How does a small protein grip a site that is part greasy helix and part bare backbone? On this baseplate assembly protein, a helix bearing methionines and a phenylalanine lies beside the edge of a β-strand, whose polar groups need new hydrogen-bond partners once water is displaced.

The target sequence: MSKTIRVMDRVTGEWLDGIDSLRQRLADCLSFPKGSLVGRRNYGADLIALLDRNMSPSFTMDAFMIISEAIAEPDNGVSDFVLDQVGISSAGENWLELVIVGTWLPNDEETTMEGLKIGGN

The starting minibinder, 87 residues long: SYHYRAFMNVRAIEQGPELLRELFRSIDRELEKRKVSQEDSEKLFVEVFDFLNELIEASPEDLSEEEFKEILRKVYDFFLEEVAKVQ

The predicted pose of the binder on its target:
């Protein structure tokens, strides 16, 4: 297994590793408005801004493209993951619930992250 | 809140993001033109994503641009058949 990335859990203060680390890092960058971080202009994604639109095929496709681009962006810090499929499992007025399928490189196995919530305060 | 499932194989996005965007914008315009209800629209676009994914998964990994355009045309034709059923 390759070297892993550890991050501190934003709620508990405990160190996260493995998929738990990846899940938090991904939720953070997908929720953060692109261009808002000084010194890391590429960090984030403009996914929250889409939540003002009506749910439509075009909205869904735009969301998938934003998510795919964000995962591929080195500044978002999720380069230990290669995306295979992206999905929306549910949505509400100001939130999305995502399913993210791909390969977590340290264990080189298919990984599915369900229940990844974006938005909703 | 809505509960629906739509998935996309990243191969399609990597193959032709602008062509995909054009397809789904065309689907949006047609749904609006026909005044399809939100409920029916949600069911229809899940079916469209499923059909697109099925065609991509059945395709060779070295898909040409022309082959991809043909897949997208088939998806649009499928959508037109299905939307006519809810009119």
């Amino acid at each position: 297994m390759s070297k892993t990335i550890r991050v501190m859990d934003r709620v508990t203060g405990e160190w996260l590793d493995g998929i738990d680390s990846l899940r938090q890092r991904l939720a953070d960058c997908l929720s953060f408005p692109k261009g808002s971080l000084v010194g890391r202009r590429n960090y984030g994604a403009d996914l929250i801004a889409l939540l003002d639109r009506n749910m439509s095929p075009s909205f869904t496709m735009d969301a998938f493209m934003i998510i795919s681009e964000a995962i591929a962006e080195p500044d978002n810090g999720v380069s230990d993951f290669v995306l295979d499929q992206v999905g929306i499992s549910s949505a509400g007025e100001n939130w999305l619930e995502l399913v993210i399928v791909g390969t977590w490189l340290p264990n080189d196995e298919e990984t599915t992250m369900e229940g990844l919530k974006i938005g909703g305060n | 809140s809505y509960h629906y499932r739509a998935f996309m194989n990243v191969r399609a996005i990597e193959q032709g993001p602008e062509l995909l965007r054009e397809l789904f914008r065309s689907i949006d315009r047609e749904l609006e033109k026909r005044k399809v209800s939100q409920e029916d629209s949600e069911k229809l676009f899940v079916e469209v994503f499923d059909f697109l994914n099925e065609l991509i998964e059945a395709s060779p990994e070295d898909l040409s641009e022309e082959e991809f355009k043909e897949i997208l045309r088939k998806v649009y034709d499928f959508f037109l058949e299905e939307v006519a059923k809810v009119q």

Nothing here has been made or assayed; structures and binding outcomes alike are computed. Each variant is built from, and compared with, the current lead, initially the starting design.

## Variant 1: Y2Q and F45W

Binder Tyr2 rests on target Met55 and shares a backbone hydrogen bond with Ala91, while binder Phe45 covers target Ser56 and Pro57. Any binding penalty from Y2Q with F45W?

Prediction: Yes, a penalty. Gln2 only grazes the target, Trp45 keeps Pro57 alone, and binder Leu20, Phe24 and Ile27 each lose a contact. The bulky indole may displace its neighbours, but the two changes cannot be separated.

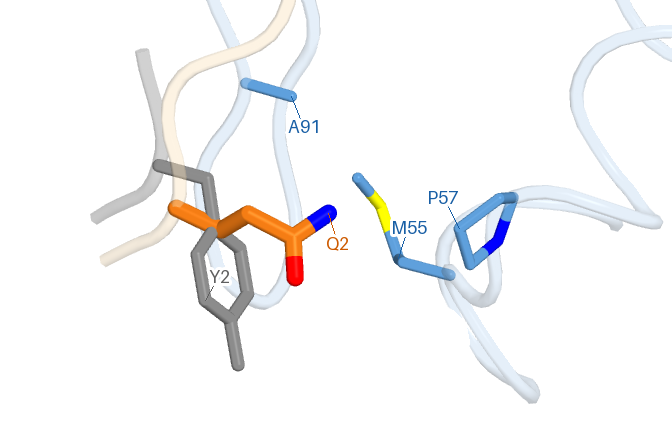
Y2Q near target Met55, Pro57 and Ala91, with the old side chain gray, the new one orange and target residues blue. Throughout, dashed lines are the polar contacts of just the one model drawn; a bond that most other predictions lack is treated as absent in the text.

## Variant 2: A6I

Ala6, in the binder's strand, pairs its backbone with target Ile88. Before A6I goes on an order sheet, does it hurt binding?

Prediction: No, it is essentially neutral. Ile6 preserves the pairing and reaches target Phe64, but the added contact brings no computed advantage, so alanine stays.

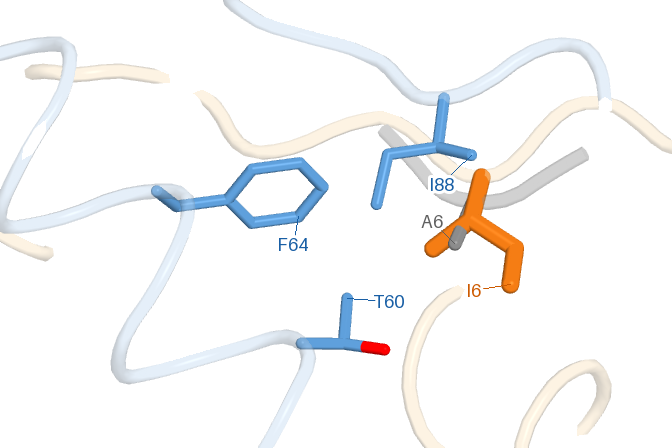
A6I beside target Thr60, Phe64 and Ile88.

## Variant 3: R21M

Arg21, on the binder's second helix, leans against target Met65. Does R21M leave affinity intact?

Prediction: Yes, modelled affinity is intact. Met21 touches target Met61, Asp62 and Met65. Arginine's hydrocarbon stem may already supply what packing is useful here.

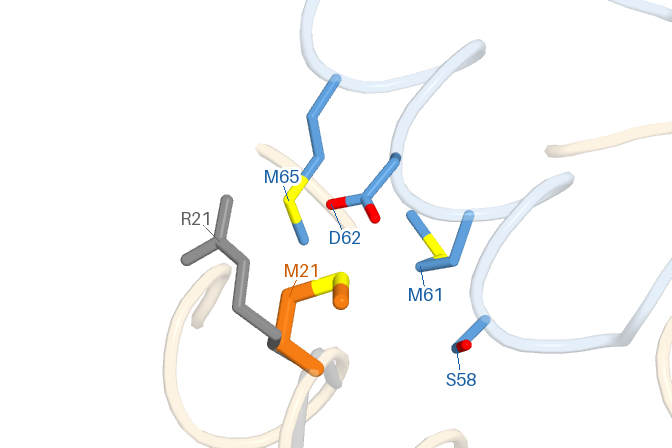
R21M with target Ser58, Met61, Asp62 and Met65.

## Variant 4: P17M

Pro17, earlier in that binder helix, also meets target Met65. In what direction, if any, would P17M move binding?

Prediction: Downward. Met17 keeps that contact and adds target Glu69, so the contacts do not explain the loss. Perhaps proline's rigid ring helps shape the start of the helix.

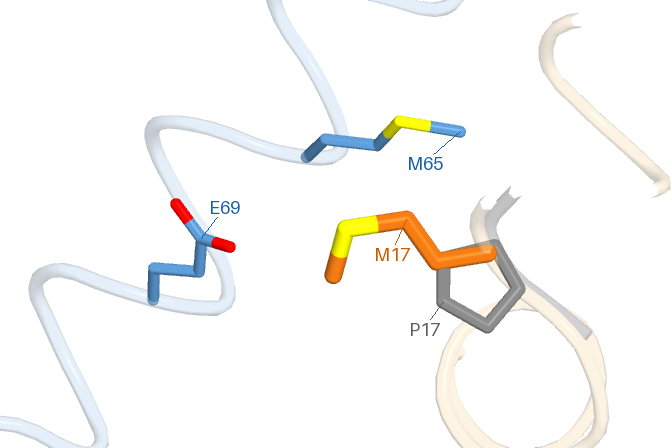
P17M beside target Met65 and Glu69.

## Variant 5: F7A and L20F

Phe7, on the binder's strand, lies over target Gly87 and Val99; Leu20, on its second helix, meets target Met61 and Met65. Is there a cost to F7A with L20F?

Prediction: Yes, a large one. Ala7 touches only target Gln85, while Phe20 retains both methionines. Removing the ring probably uncovers the flat patch over glycine, and a larger residue at 20 may crowd the helix. Either could be responsible.

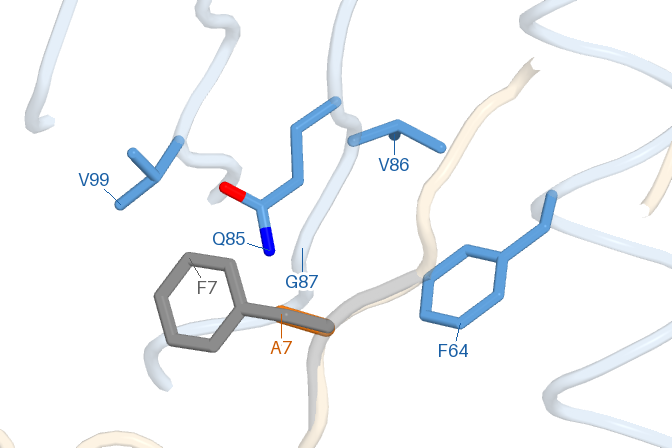
F7A among target Phe64, Gln85, Val86, Gly87 and Val99.

## Variant 6: N9E

Asn9, ending the binder's strand, just brushes target Asp84 and Gln85. Would ordering N9E mean accepting weaker binding?

Prediction: Yes, binding is expected to suffer. Glu9 hydrogen-bonds to target Gln85, while binder Tyr2 loses its backbone bond to Ala91. A negative charge near target Asp84 may cost more than the new bond repays.

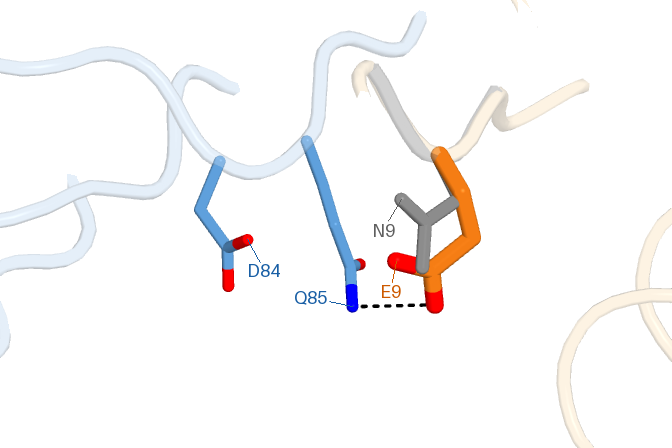
N9E next to target Asp84 and Gln85.

## Variant 7: L31T

Leu31, late in the binder's second helix, touches target Pro57. Does affinity survive L31T?

Prediction: Yes, it holds. The shorter Thr31 makes no lasting target contact, while binder Ile13 picks up target Ser68. Leucine's contact appears dispensable.

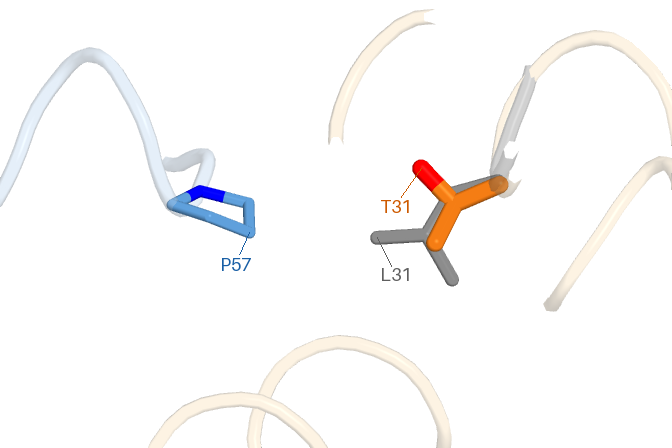
L31T near target Pro57.

## Variant 8: F45Y

Phe45 reaches from the binder's third helix to target Ser56 and Pro57. Which way, if any, does F45Y shift binding?

Prediction: It stays put. Tyr45 sits against target Pro57 and Thr60 and hydrogen-bonds to the latter. That bond may merely repay the cost of taking the hydroxyl out of water.

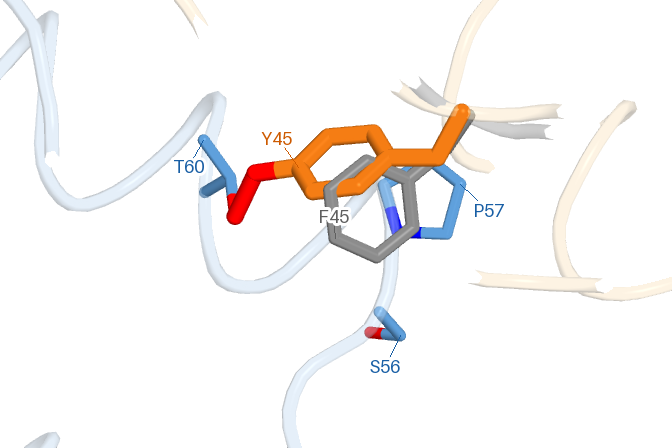
F45Y with target Ser56, Pro57 and Thr60.

## Variant 9: F45M

The current lead still sets Phe45 against target Ser56 and Pro57. Any binding penalty from F45M?

Prediction: None; it is a bonus, and this variant becomes the current lead. Met45 contacts target Pro57 and Thr60, though binder Asp28 loses a hydrogen bond to Ser58. Tyrosine also reaches Thr60, so the likely advantage is a flexible, nonpolar chain that fits better than a rigid ring.

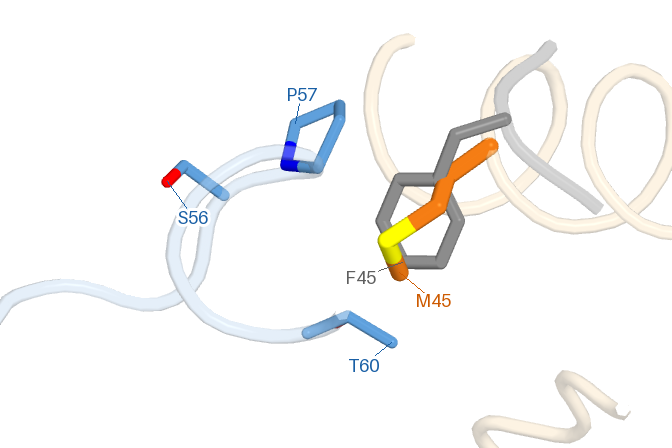
F45M with target Ser56, Pro57 and Thr60.

## Variant 10: F49S

Binder Phe49, a helical turn further on, spans target Thr60, Met61 and Phe64. Before we order F49S, does it hurt binding?

Prediction: No, it is about neutral. Ser49 loses those contacts, while binder Tyr4 gains target Thr60 and binder Ile13 trades target Met65 for Ser68. These shifts might compensate, but the contacts offer no clear explanation.

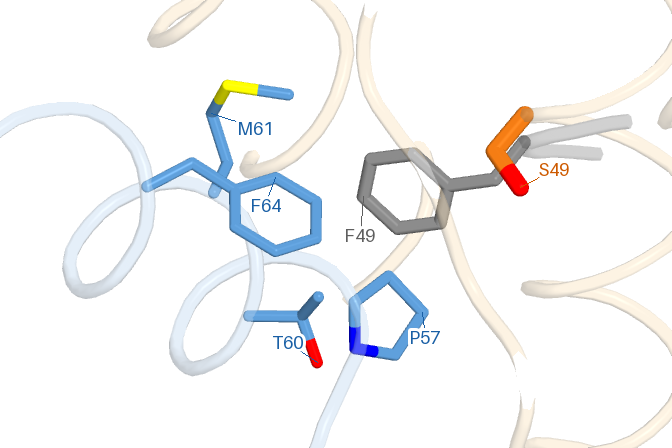
F49S facing target Pro57, Thr60, Met61 and Phe64.

## Variant 11: A6I and Q38E

In the current lead, Ala6 touches target Phe64 and pairs with Ile88. Gln38, on the binder's third helix, hydrogen-bonds to the backbone of target Met55. Do A6I and Q38E leave affinity intact?

Prediction: Yes, it is much the same. Ile6 keeps both partners, Glu38 lets go, and binder Arg5 forms a salt bridge with target Glu114. The glutamine's bond is presumably minor or compensated.

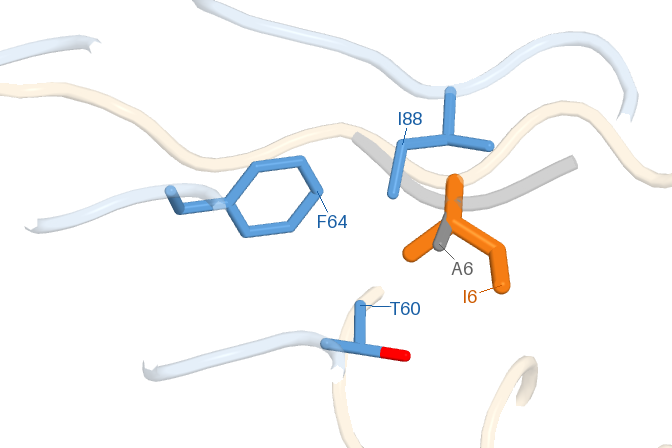
A6I near target Thr60, Phe64 and Ile88.

## Variant 12: A6Y and I13T

Binder Ala6 meets target Phe64 and Ile88; Ile13, in the binder's first helix, rests on target Phe64 and Met65. Where would A6Y with I13T take binding?

Prediction: Downward. Tyr6 adds target Thr60, which binder Met45 loses. Thr13 gives up target Phe64 and hydrogen-bonds to Ser68. A small polar residue may be a poor substitute for isoleucine's packing, although the tyrosine could also be at fault.

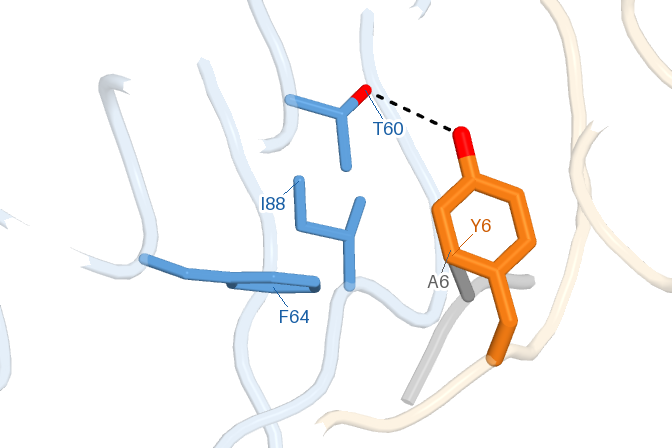
A6Y beside target Thr60, Phe64 and Ile88.

## Variant 13: L31D

Binder Leu31 offers target Pro57 a nonpolar contact. Any penalty for putting a charge there with L31D?

Prediction: None, and no bonus either. Asp31 only skims the proline. As with threonine, this suggests a rim position where a small polar group can stay in water.

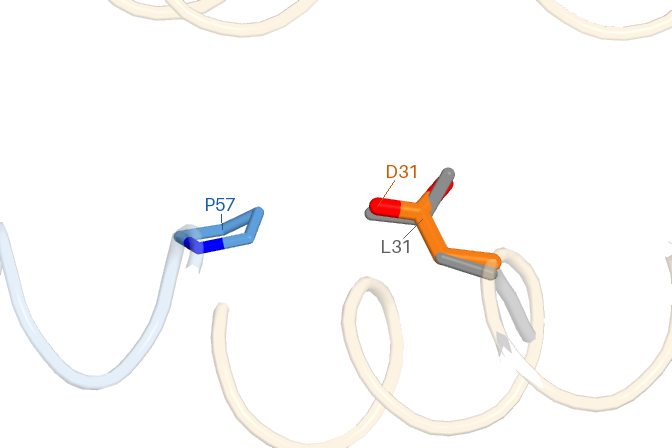
L31D near target Pro57.

## Variant 14: Q38F

Binder Gln38 bonds through its side chain to the backbone of target Met55. If Q38F goes on the order sheet, does binding suffer?

Prediction: No, it is essentially unchanged. Phe38 lies against Met55 instead, apparently an even exchange of polar for nonpolar contact.

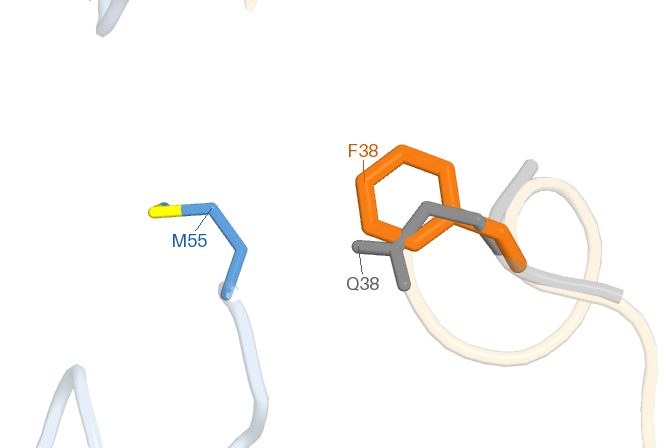
Q38F beside target Met55.

## Variant 15: L31F and F49M

Binder Leu31 touches target Pro57, and binder Phe49 covers target Thr60, Met61 and Phe64. Is affinity intact after L31F with F49M?

Prediction: No, computed affinity drops. Phe31 keeps the proline, Met49 scarcely reaches Phe64, and binder Met45 loses target Thr60. Since serine is tolerated at 49, added bulk at 31 is a plausible cause, but neither change is tried alone.

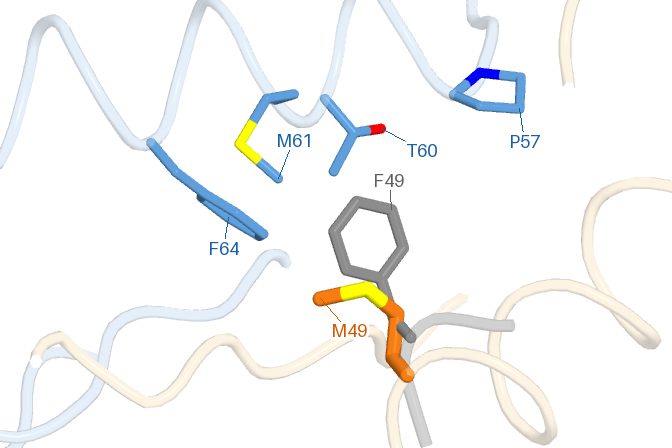
F49M facing target Pro57, Thr60, Met61 and Phe64.

## Variant 16: L20P and N53E

Binder Leu20 nestles against target Met61 and Met65, while Asn53, on the binder's third helix, has no regular target partner. In what direction would L20P with N53E move binding?

Prediction: Sharply downward. No reliable bound arrangement emerges, so there are no contacts to read. Proline lacks the backbone NH that a helix needs and probably disrupts this one, though Glu53 may contribute.

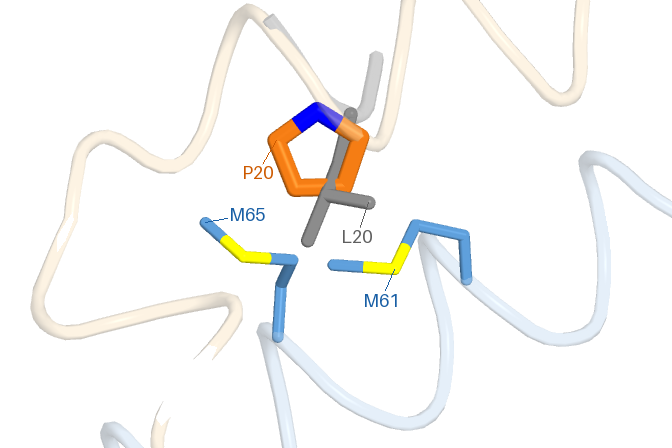
L20P with target Met61 and Met65.

## Variant 17: A6F

Binder Ala6 presents just a methyl to target Phe64 while pairing with Ile88. Any binding penalty from the much larger A6F?

Prediction: Neither penalty nor bonus. Phe6 keeps both partners and takes over target Thr60 from binder Met45. A ring seems to fit, which points suspicion in variant 12 toward I13T or tyrosine's hydroxyl.

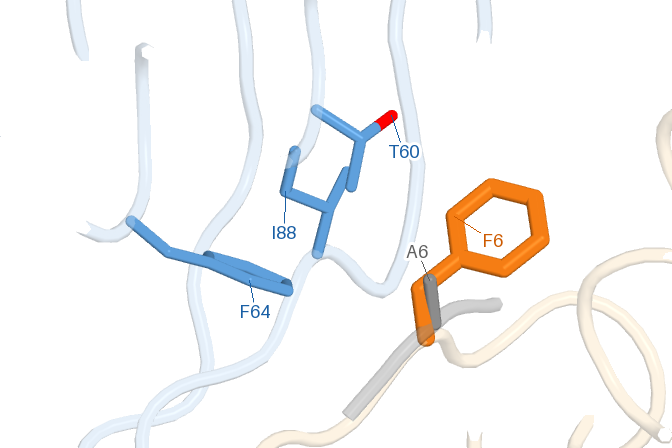
A6F beside target Thr60, Phe64 and Ile88.

## Variant 18: Y4I and M8I

Tyr4, in the binder's opening loop, contacts target Met55, Ile88 and Ala91. Met8, on its strand, touches target Met61 and Phe64 and pairs with Val86. Before ordering Y4I with M8I, should we expect harm to binding?

Prediction: No, the pair helps, and both changes enter the current lead. Ile4 keeps target Met55 and Ile88 and adds a backbone hydrogen bond with Ser89; Ile8 retains methionine's partners. β-branched residues favor extended backbones and may steady the strand pairing, but neither change can claim the credit alone.

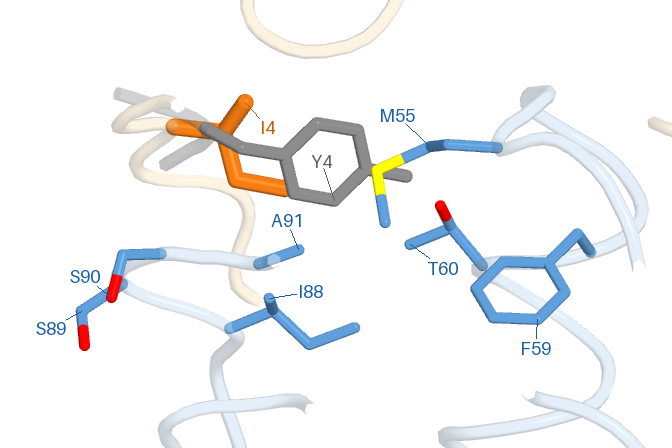
Y4I among target Met55, Phe59, Thr60, Ile88, Ser89, Ser90 and Ala91.

## Variant 19: Y2L

Binder Tyr2 now rests on target Ala91 and bonds to its backbone. Does Y2L leave affinity intact?

Prediction: Yes, it is about level, and tyrosine stays. Leu2 only brushes target Ser89, Ser90 and Ala91, and binder Ile4 slips off Ile88. Pairing at the chain's tip seems to matter little in this design.

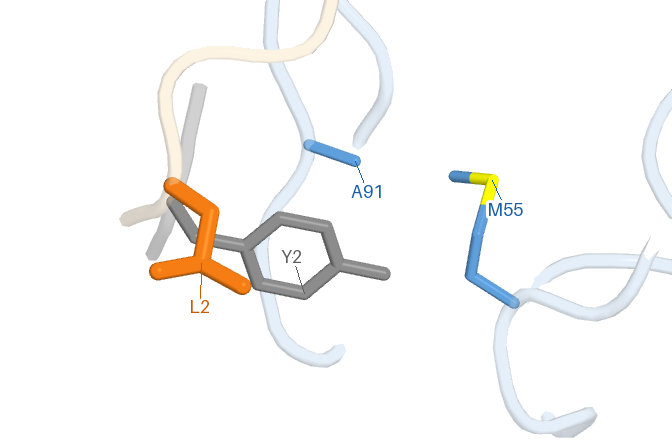
Y2L near target Met55 and Ala91.

## What does this target want?

The best design carries Y4I, M8I and F45M. It is predicted to bind far better than the start, with a confidently modelled interface.

Its sequence: SYHIRAFINVRAIEQGPELLRELFRSIDRELEKRKVSQEDSEKLMVEVFDFLNELIEASPEDLSEEEFKEILRKVYDFFLEEVAKVQ

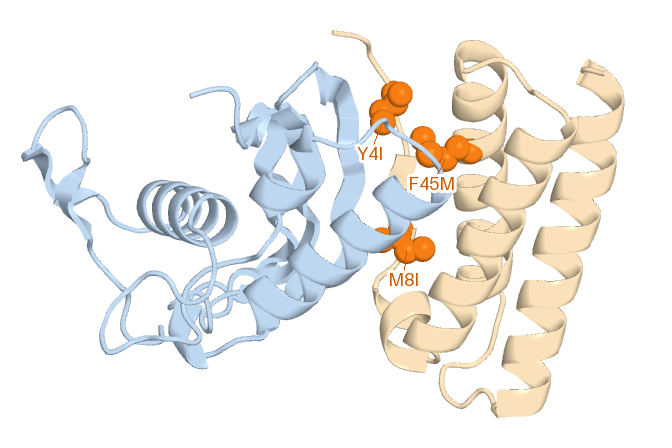
The final complex, with the target pale blue, the binder pale orange and side chains that differ from the start as orange spheres.

The predictions favor a binder that extends the target's sheet, pairing binder positions 4, 6, 8 and 10 with the backbones of target Ser89, Ile88, Val86 and Asp84. Isoleucines at 4 and 8 are favored as a pair, with binder Phe7 kept over target Gly87 and Val99.

Against the target's helix, they favor nonpolar side chains that fit: flexible methionine at binder position 45 for target Pro57 and Thr60, and binder Ile8, Ile13, Pro17 and Leu20 around target Met61, Phe64 and Met65. The evidence for binder positions 7, 13 and 20 comes only from paired changes. Positions 2, 6, 21, 31, 38 and 49 each accept some substitutions without predicted gain.

They argue against glutamate at binder position 9, next to target Asp84, and methionine in place of Pro17. With less certainty about the cause, they also disfavor stripping the ring from 7, proline within the second helix at 20, and bulkier aromatics at 20, 31 or 45. An added contact alone is a poor guide to better predicted binding.